The target is a bacterial DUF2249 domain-containing protein.

Target sequence: MIKPRQEEEWDMSEQTASSTQNEIDVRQLIPIKRHEKIFQLVDALAPGASFVLVNDHDPKPLYYQLEAEHPKQFSWTYVEKGPSVWRVEIGRISKAV

Starting nanobody, numbered sequentially along the chain: EVQLLESGGGEVQPGGSLRLSCAASGFTFSSNFMSWYRQAPGKQREWVSVISPKGGTVYAESVKGRFTISRDNAKNTLYLQMSSLRAEDTAVYYCAKLYFYALSEGGDDYGYWGQGTLVTVKP

Backbone model:
């Protein structure tokens, strides 16, 4: 049985859990459905919000497509770089007034 | 059925220019992202540029300022204008219609590309 750790900030579960609830795993979808799902998620991102895309391949072509359609509007951060599981945090940059 | 046919490759001196074309058929060209990739001998295929349906463009750092991607939706044709060519630009160039979840930077498991057109920049 794994006991909850009571150290530091990792026991601040509501903040951490909210971040991890933003993982979207598309590995069960065929490629065309991944495209549809991801662009729906990207279109729905509020400024300052993000999600973590989980894929079975490097989704770098998506980065190129996002930059072509919405230049400099998204952040792109690799969380895990394969070889079998790829995680990328994609965020919509907050607009400055 | 999707078909992509590249043309316009050839030999050129350093600093020269070439314009590549890609004739597309079998899909709605105007509503798709289109890309150029290249593969030098003994190397993995690498991304060169992408153009969105609305005309937005992005380039690999190694070609920025030298290459221009464009499209003519009335002719279902993708273009790559290459200038200031260097020896390291020698490669087979591929036109591609890819889903963005293809394999790593090779990008070839989920989508379509043509047979390629060879560009040789002589030393």

All structures and outcomes described here are model predictions rather than experimental findings.

## Variant 1: Gly56→Val

The interaction made by Gly56→Val is predicted to be far weaker than that of the starting design. Gly56, in CDR2, only grazes target Ala68, and the variant cannot be placed reliably. The site may lack room for a side chain, or the loop may need glycine's flexibility.

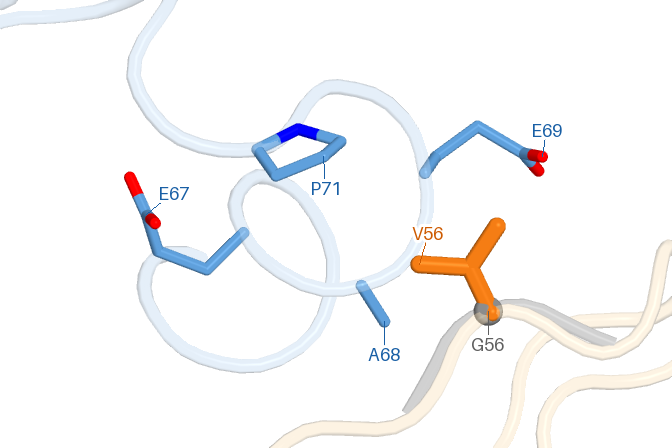
Gly56→Val on the earlier pose near target Glu67, Ala68, Glu69 and Pro71, with the old residue gray, the new orange and the target's residues blue. Here and below, any dashes link polar atoms that lie close in one sampled model; the text goes by what most predictions agree on, which may be fewer bonds.

## Variant 2: Val50→Tyr + Val58→Arg + Tyr99→Val

For Val50→Tyr + Val58→Arg + Tyr99→Val, the computed consequence for complex formation is a large loss. In CDR2, Val50 originally meets target Tyr64 and Val58 meets target Glu67 and Ala68, while CDR3 Tyr99 covers target Pro31 and Ile32. No dependable pose emerges, and the three effects cannot be separated.

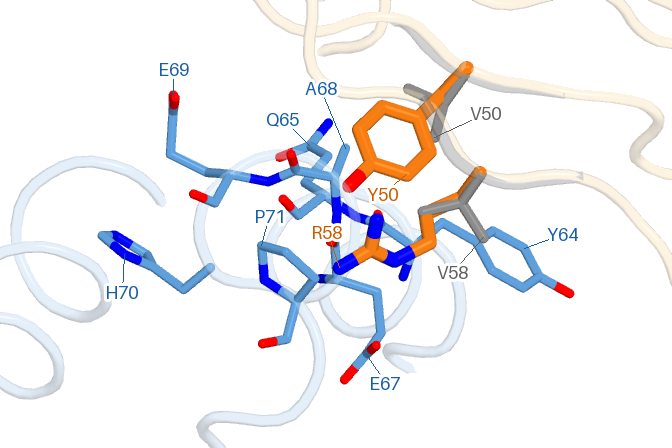
Val50→Tyr + Val58→Arg on the earlier pose, near target Tyr64, Glu67 and Ala68.

## Variant 3: Val58→Trp

The Val58→Trp variant's predicted affinity sinks far below that of the starting design. Valine rests against the target helix at Glu67 and Ala68, whereas tryptophan leaves the binding mode unresolved. Its indole ring is plausibly too bulky here.

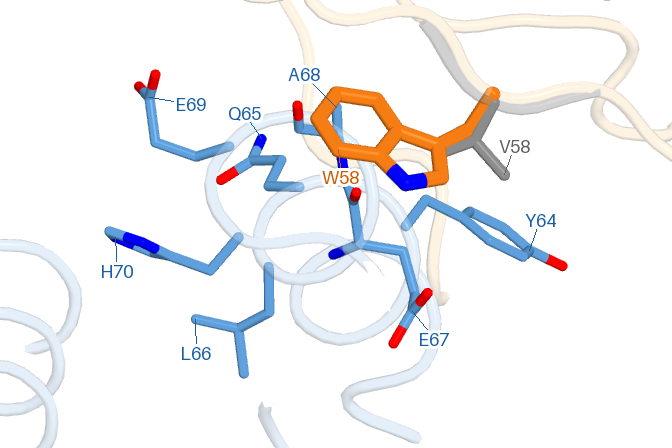
Val58→Trp on the earlier pose, beside target residues Tyr64 to His70.

## Variant 4: Ser52→Ala

With Ser52→Ala, the modelled interaction keeps about the same strength, and serine is retained. Both residues lie against target Ala68 and Glu69, suggesting that this CDR2 hydroxyl adds little in the current pose.

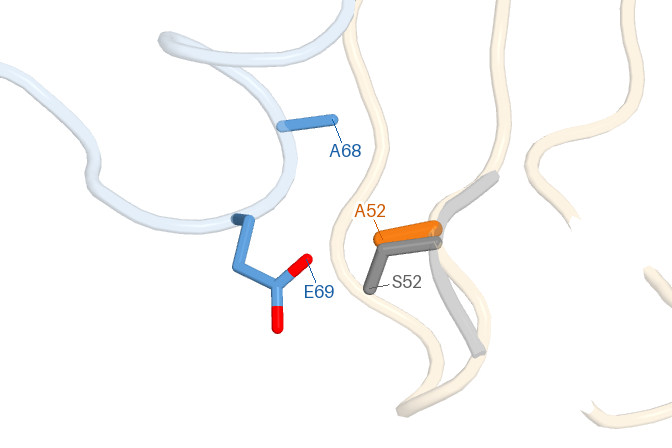
Ser52→Ala beside target Ala68 and Glu69.

## Variant 5: Phe100→Pro

Phe100→Pro brings a predicted gain in complex formation and becomes the best design so far. In CDR3, phenylalanine contacts target Arg34, His35, Ile38 and Leu62, while proline only brushes His35 and Gln65. The binder shifts, however: Leu98 reaches target Pro61, and Tyr99 meets target His35 and forms a backbone hydrogen bond to Gln65. Proline restricts the backbone and may favor a loop shape that places its neighbors better.

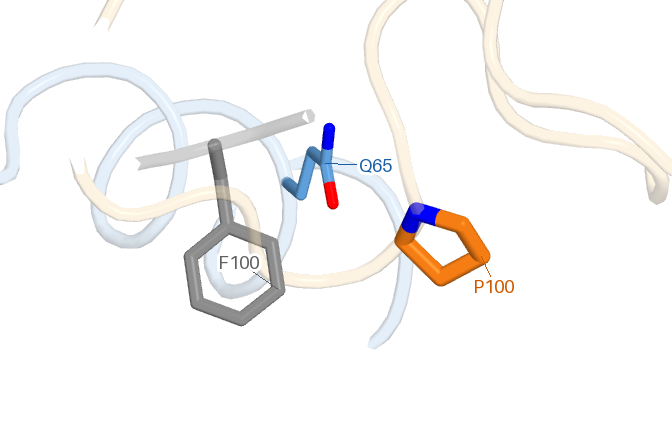
Phe100→Pro near target Gln65, with the old binder overlaid on the new pose.

## Variant 6: Tyr101→Trp

The Tyr101→Trp variant's expected affinity falls below that of the best design so far. Tyr101 sits among target Ile38, Phe39, Leu62, Gln65 and Leu66, with a backbone hydrogen bond to Gln65. Tryptophan lies instead against target Arg34 and His35, and the newly gained Leu98 and Tyr99 contacts disappear. The larger ring may fit the mostly hydrophobic patch poorly.

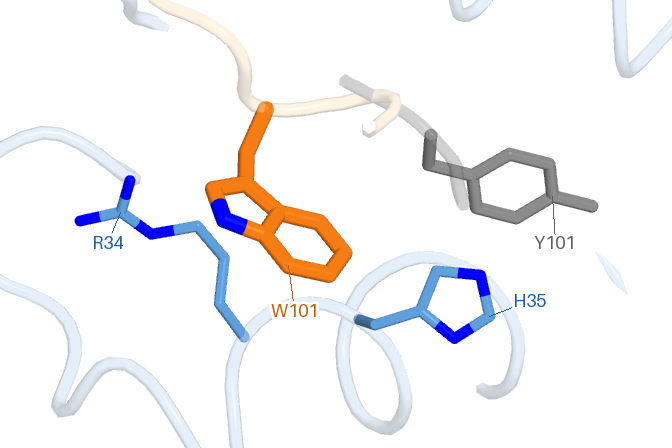
Tyr101→Trp near target Arg34 and His35, with the old binder overlaid on the new pose.

## Variant 7: Tyr99→Asp

The interaction made by Tyr99→Asp is predicted to lose considerable strength. Tyr99 contacts target His35 and hydrogen-bonds through the backbone to Gln65, but the aspartate variant has no reliable placement. A short, charged side chain may fail to support this arrangement of CDR3.

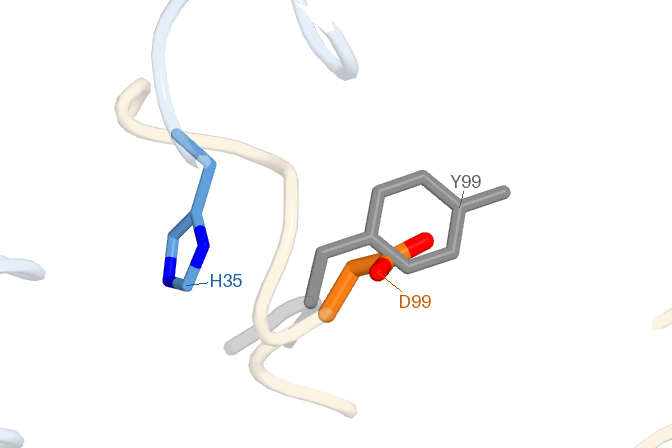
Tyr99→Asp beside target His35.

## Variant 8: Gly56→Ala + Leu98→Thr + Asp109→Glu

Gly56→Ala + Leu98→Thr + Asp109→Glu causes a large computed loss in complex formation. The original residues touch target Ala68 (lightly), Pro61 and Pro31, respectively. With no trustworthy pose for the variant, the loss cannot be traced to any one substitution.

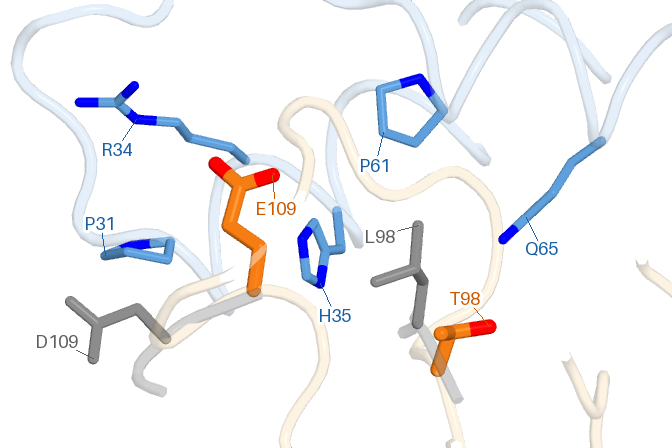
Leu98→Thr + Asp109→Glu among target Pro31, Arg34, His35, Pro61 and Gln65.

## Variant 9: Gly56→Leu

The Gly56→Leu variant's predicted affinity drops far below that of the best design so far. As with valine, replacing the glycine beside target Ala68 leaves the complex poorly defined, again suggesting tight space or a backbone shape that needs glycine.

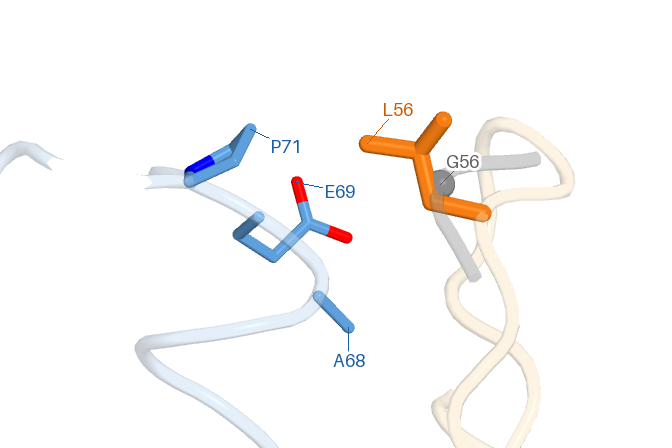
Gly56→Leu near target Ala68, Glu69 and Pro71.

## Variant 10: Leu98→Ile

With Leu98→Ile, the modelled interaction roughly holds its strength, and leucine stays. Both isomers contact target Pro61, so either hydrophobic shape appears adequate.

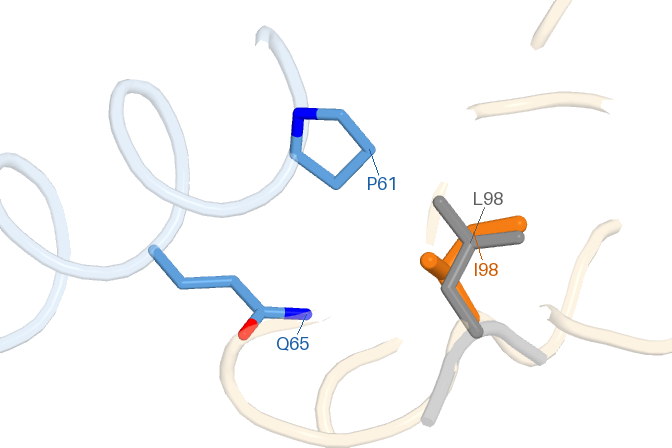
Leu98→Ile beside target Pro61 and Gln65.

## Variant 11: Ser52→Phe

For Ser52→Phe, the predicted consequence for complex formation is a large loss. Serine fits against target Ala68 and Glu69, while the phenylalanine variant finds no convincing pose. Since alanine is tolerated, added bulk is a likelier cause than the missing hydroxyl.

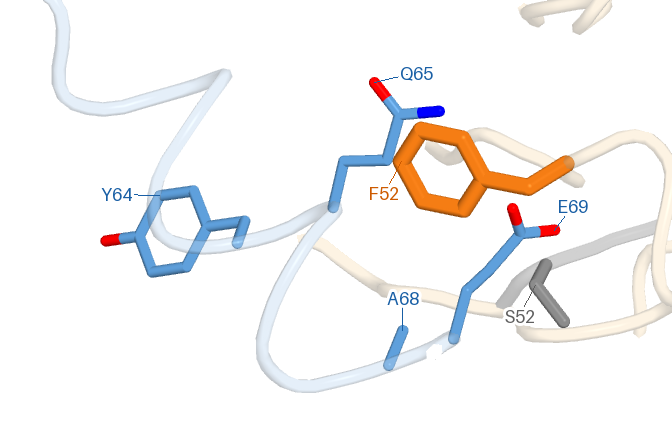
Ser52→Phe near target Tyr64, Gln65, Ala68 and Glu69.

## Variant 12: Pro100→Tyr

The Pro100→Tyr variant's computed affinity sinks below that of the best design so far. Tyrosine engages more of the target than proline does, reaching Arg34, His35, Ile38, Pro59 and Leu62. Yet the pose shifts: Leu98 leaves target Pro61, Tyr99 loses its bond to target Gln65, and Tyr101 trades target Ile38 for Pro31 and Arg34. Like phenylalanine, this ring seems to make contacts at its neighbors' expense.

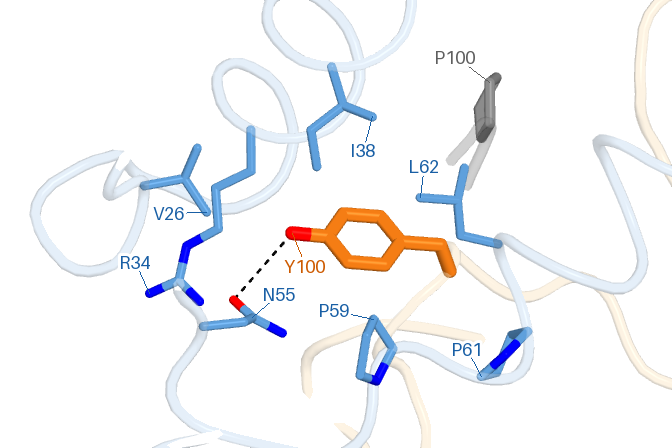
Pro100→Tyr near target Arg34, Ile38, Pro59 and Leu62, with the old binder overlaid on the new pose.

## Variant 13: Val58→Ala + Tyr99→Asp + Glu105→Asp

The interaction made by Val58→Ala + Tyr99→Asp + Glu105→Asp is predicted to weaken. Ala58 keeps target Glu67 but loses Ala68, and Asp99 only skims target Gln65. In CDR3, Glu105's salt bridge with target Lys60 is lost; Asp105 still touches that lysine and hydrogen-bonds to target Tyr64, but lies near the like-charged target Asp58. Given variant 7, Asp99 is a plausible contributor.

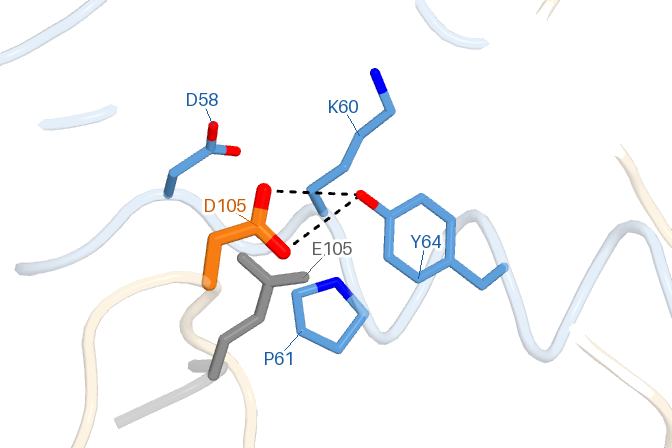
Glu105→Asp among target Asp58, Lys60, Pro61 and Tyr64.

## Variant 14: Glu105→Asp

Glu105→Asp alone yields a predicted gain in complex formation and is carried forward with Pro100. The shorter side chain keeps contact with target Pro61 but gives up the salt bridge to Lys60, while binder Leu103 newly reaches target Leu53. That hydrophobic contact may compensate, although the contacts do not clearly explain the gain.

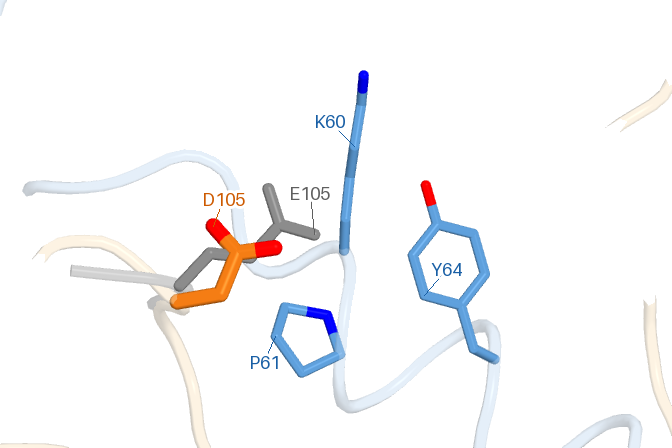
Glu105→Asp beside target Lys60, Pro61 and Tyr64.

## Variant 15: Tyr99→Asp

On this background, the Tyr99→Asp variant's expected affinity falls far below that of the best design so far. The backbone hydrogen bond to target Gln65 gives way to glancing contacts with Pro61 and Gln65. As the pose shifts, Ser52 leaves target Ala68 and Tyr101 leaves target Phe39 and Leu62, suggesting disruption well beyond the substituted site.

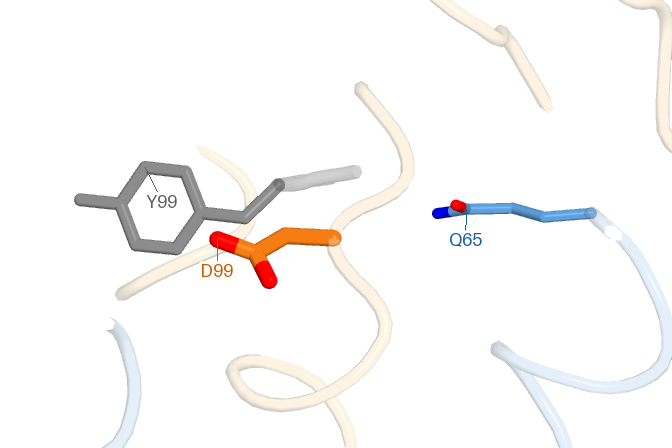
Tyr99→Asp beside target Gln65.

## Variant 16: Val58→Ala + Tyr99→Asp + Tyr101→Phe

With Val58→Ala + Tyr99→Asp + Tyr101→Phe, the modelled interaction gains strength, and all three substitutions are kept. In a shifted pose, Ala58 retains target Glu67 and Ala68, and Asp99 merely grazes target Pro31. Phe101 gives up tyrosine's hydrogen bonds to target Gln65 and Glu69 and settles among Pro31, Arg34, His35, Ile38, Leu53, Asn55 and Leu62.

Elsewhere, Leu98 leaves target Pro61, but Phe33 gains target Phe39, Ser52 hydrogen-bonds to target Glu69, and Pro100 forms a backbone hydrogen bond to target His57. Losing the hydroxyl may let ring 101 enter a new site and make Asp99 tolerable, but no variant isolates this effect.

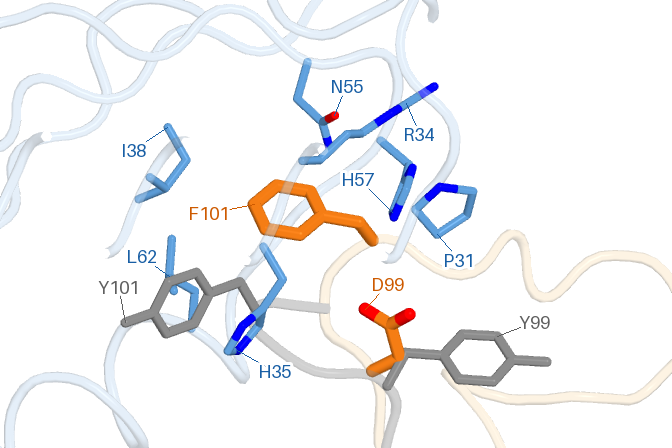
Tyr99→Asp + Tyr101→Phe near target Pro31, His35, Ile38 and Leu62, with the old binder overlaid on the new pose.

## Overall best design

Variant 16 is predicted to bind far better than the starting design and carries Val58→Ala + Tyr99→Asp + Phe100→Pro + Tyr101→Phe + Glu105→Asp.

Final sequence: EVQLLESGGGEVQPGGSLRLSCAASGFTFSSNFMSWYRQAPGKQREWVSVISPKGGTAYAESVKGRFTISRDNAKNTLYLQMSSLRAEDTAVYYCAKLDPFALSDGGDDYGYWGQGTLVTVKP

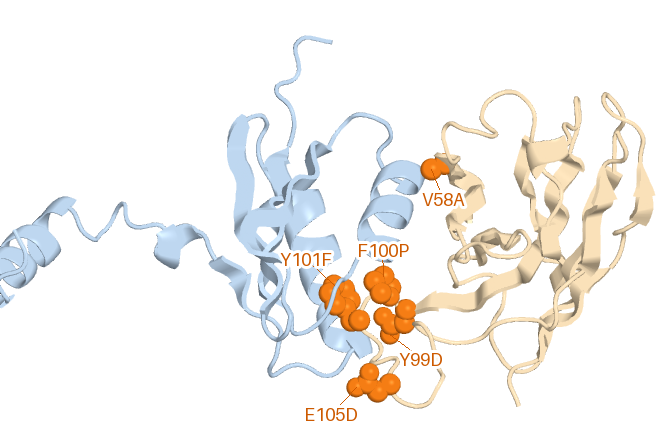
The whole final complex, with the target pale blue, the binder pale orange and side chains that differ from the start as orange spheres.

## What the target wants from a binder

The predictions favor a close fit along the target helix bearing Tyr64 to Glu69. Binder Trp47 and Val50 supply hydrophobic contact with target Tyr64, and the aromatic Phe33 covers target Phe39, Gln65 and Glu69. Nearby CDR2 positions do best small: serine or alanine at 52, glycine at 56, and valine or alanine at 58.

In CDR3, they favor proline at 100, aspartate at 105 and, in the final combination, phenylalanine at 101 against target Ile38, Leu53 and Leu62. Binder Pro100 and Ala102 make backbone hydrogen bonds to target His57, Leu103 rests on that histidine, and Tyr110 hydrogen-bonds to the backbone of target Asp58.

The predictions disfavor bulky residues at binder positions 52, 56 and 58, aromatic rings at 100, and tryptophan at 101. Asp99 is best avoided unless accompanied by Ala58 and Phe101, the only setting in which it is part of a predicted gain.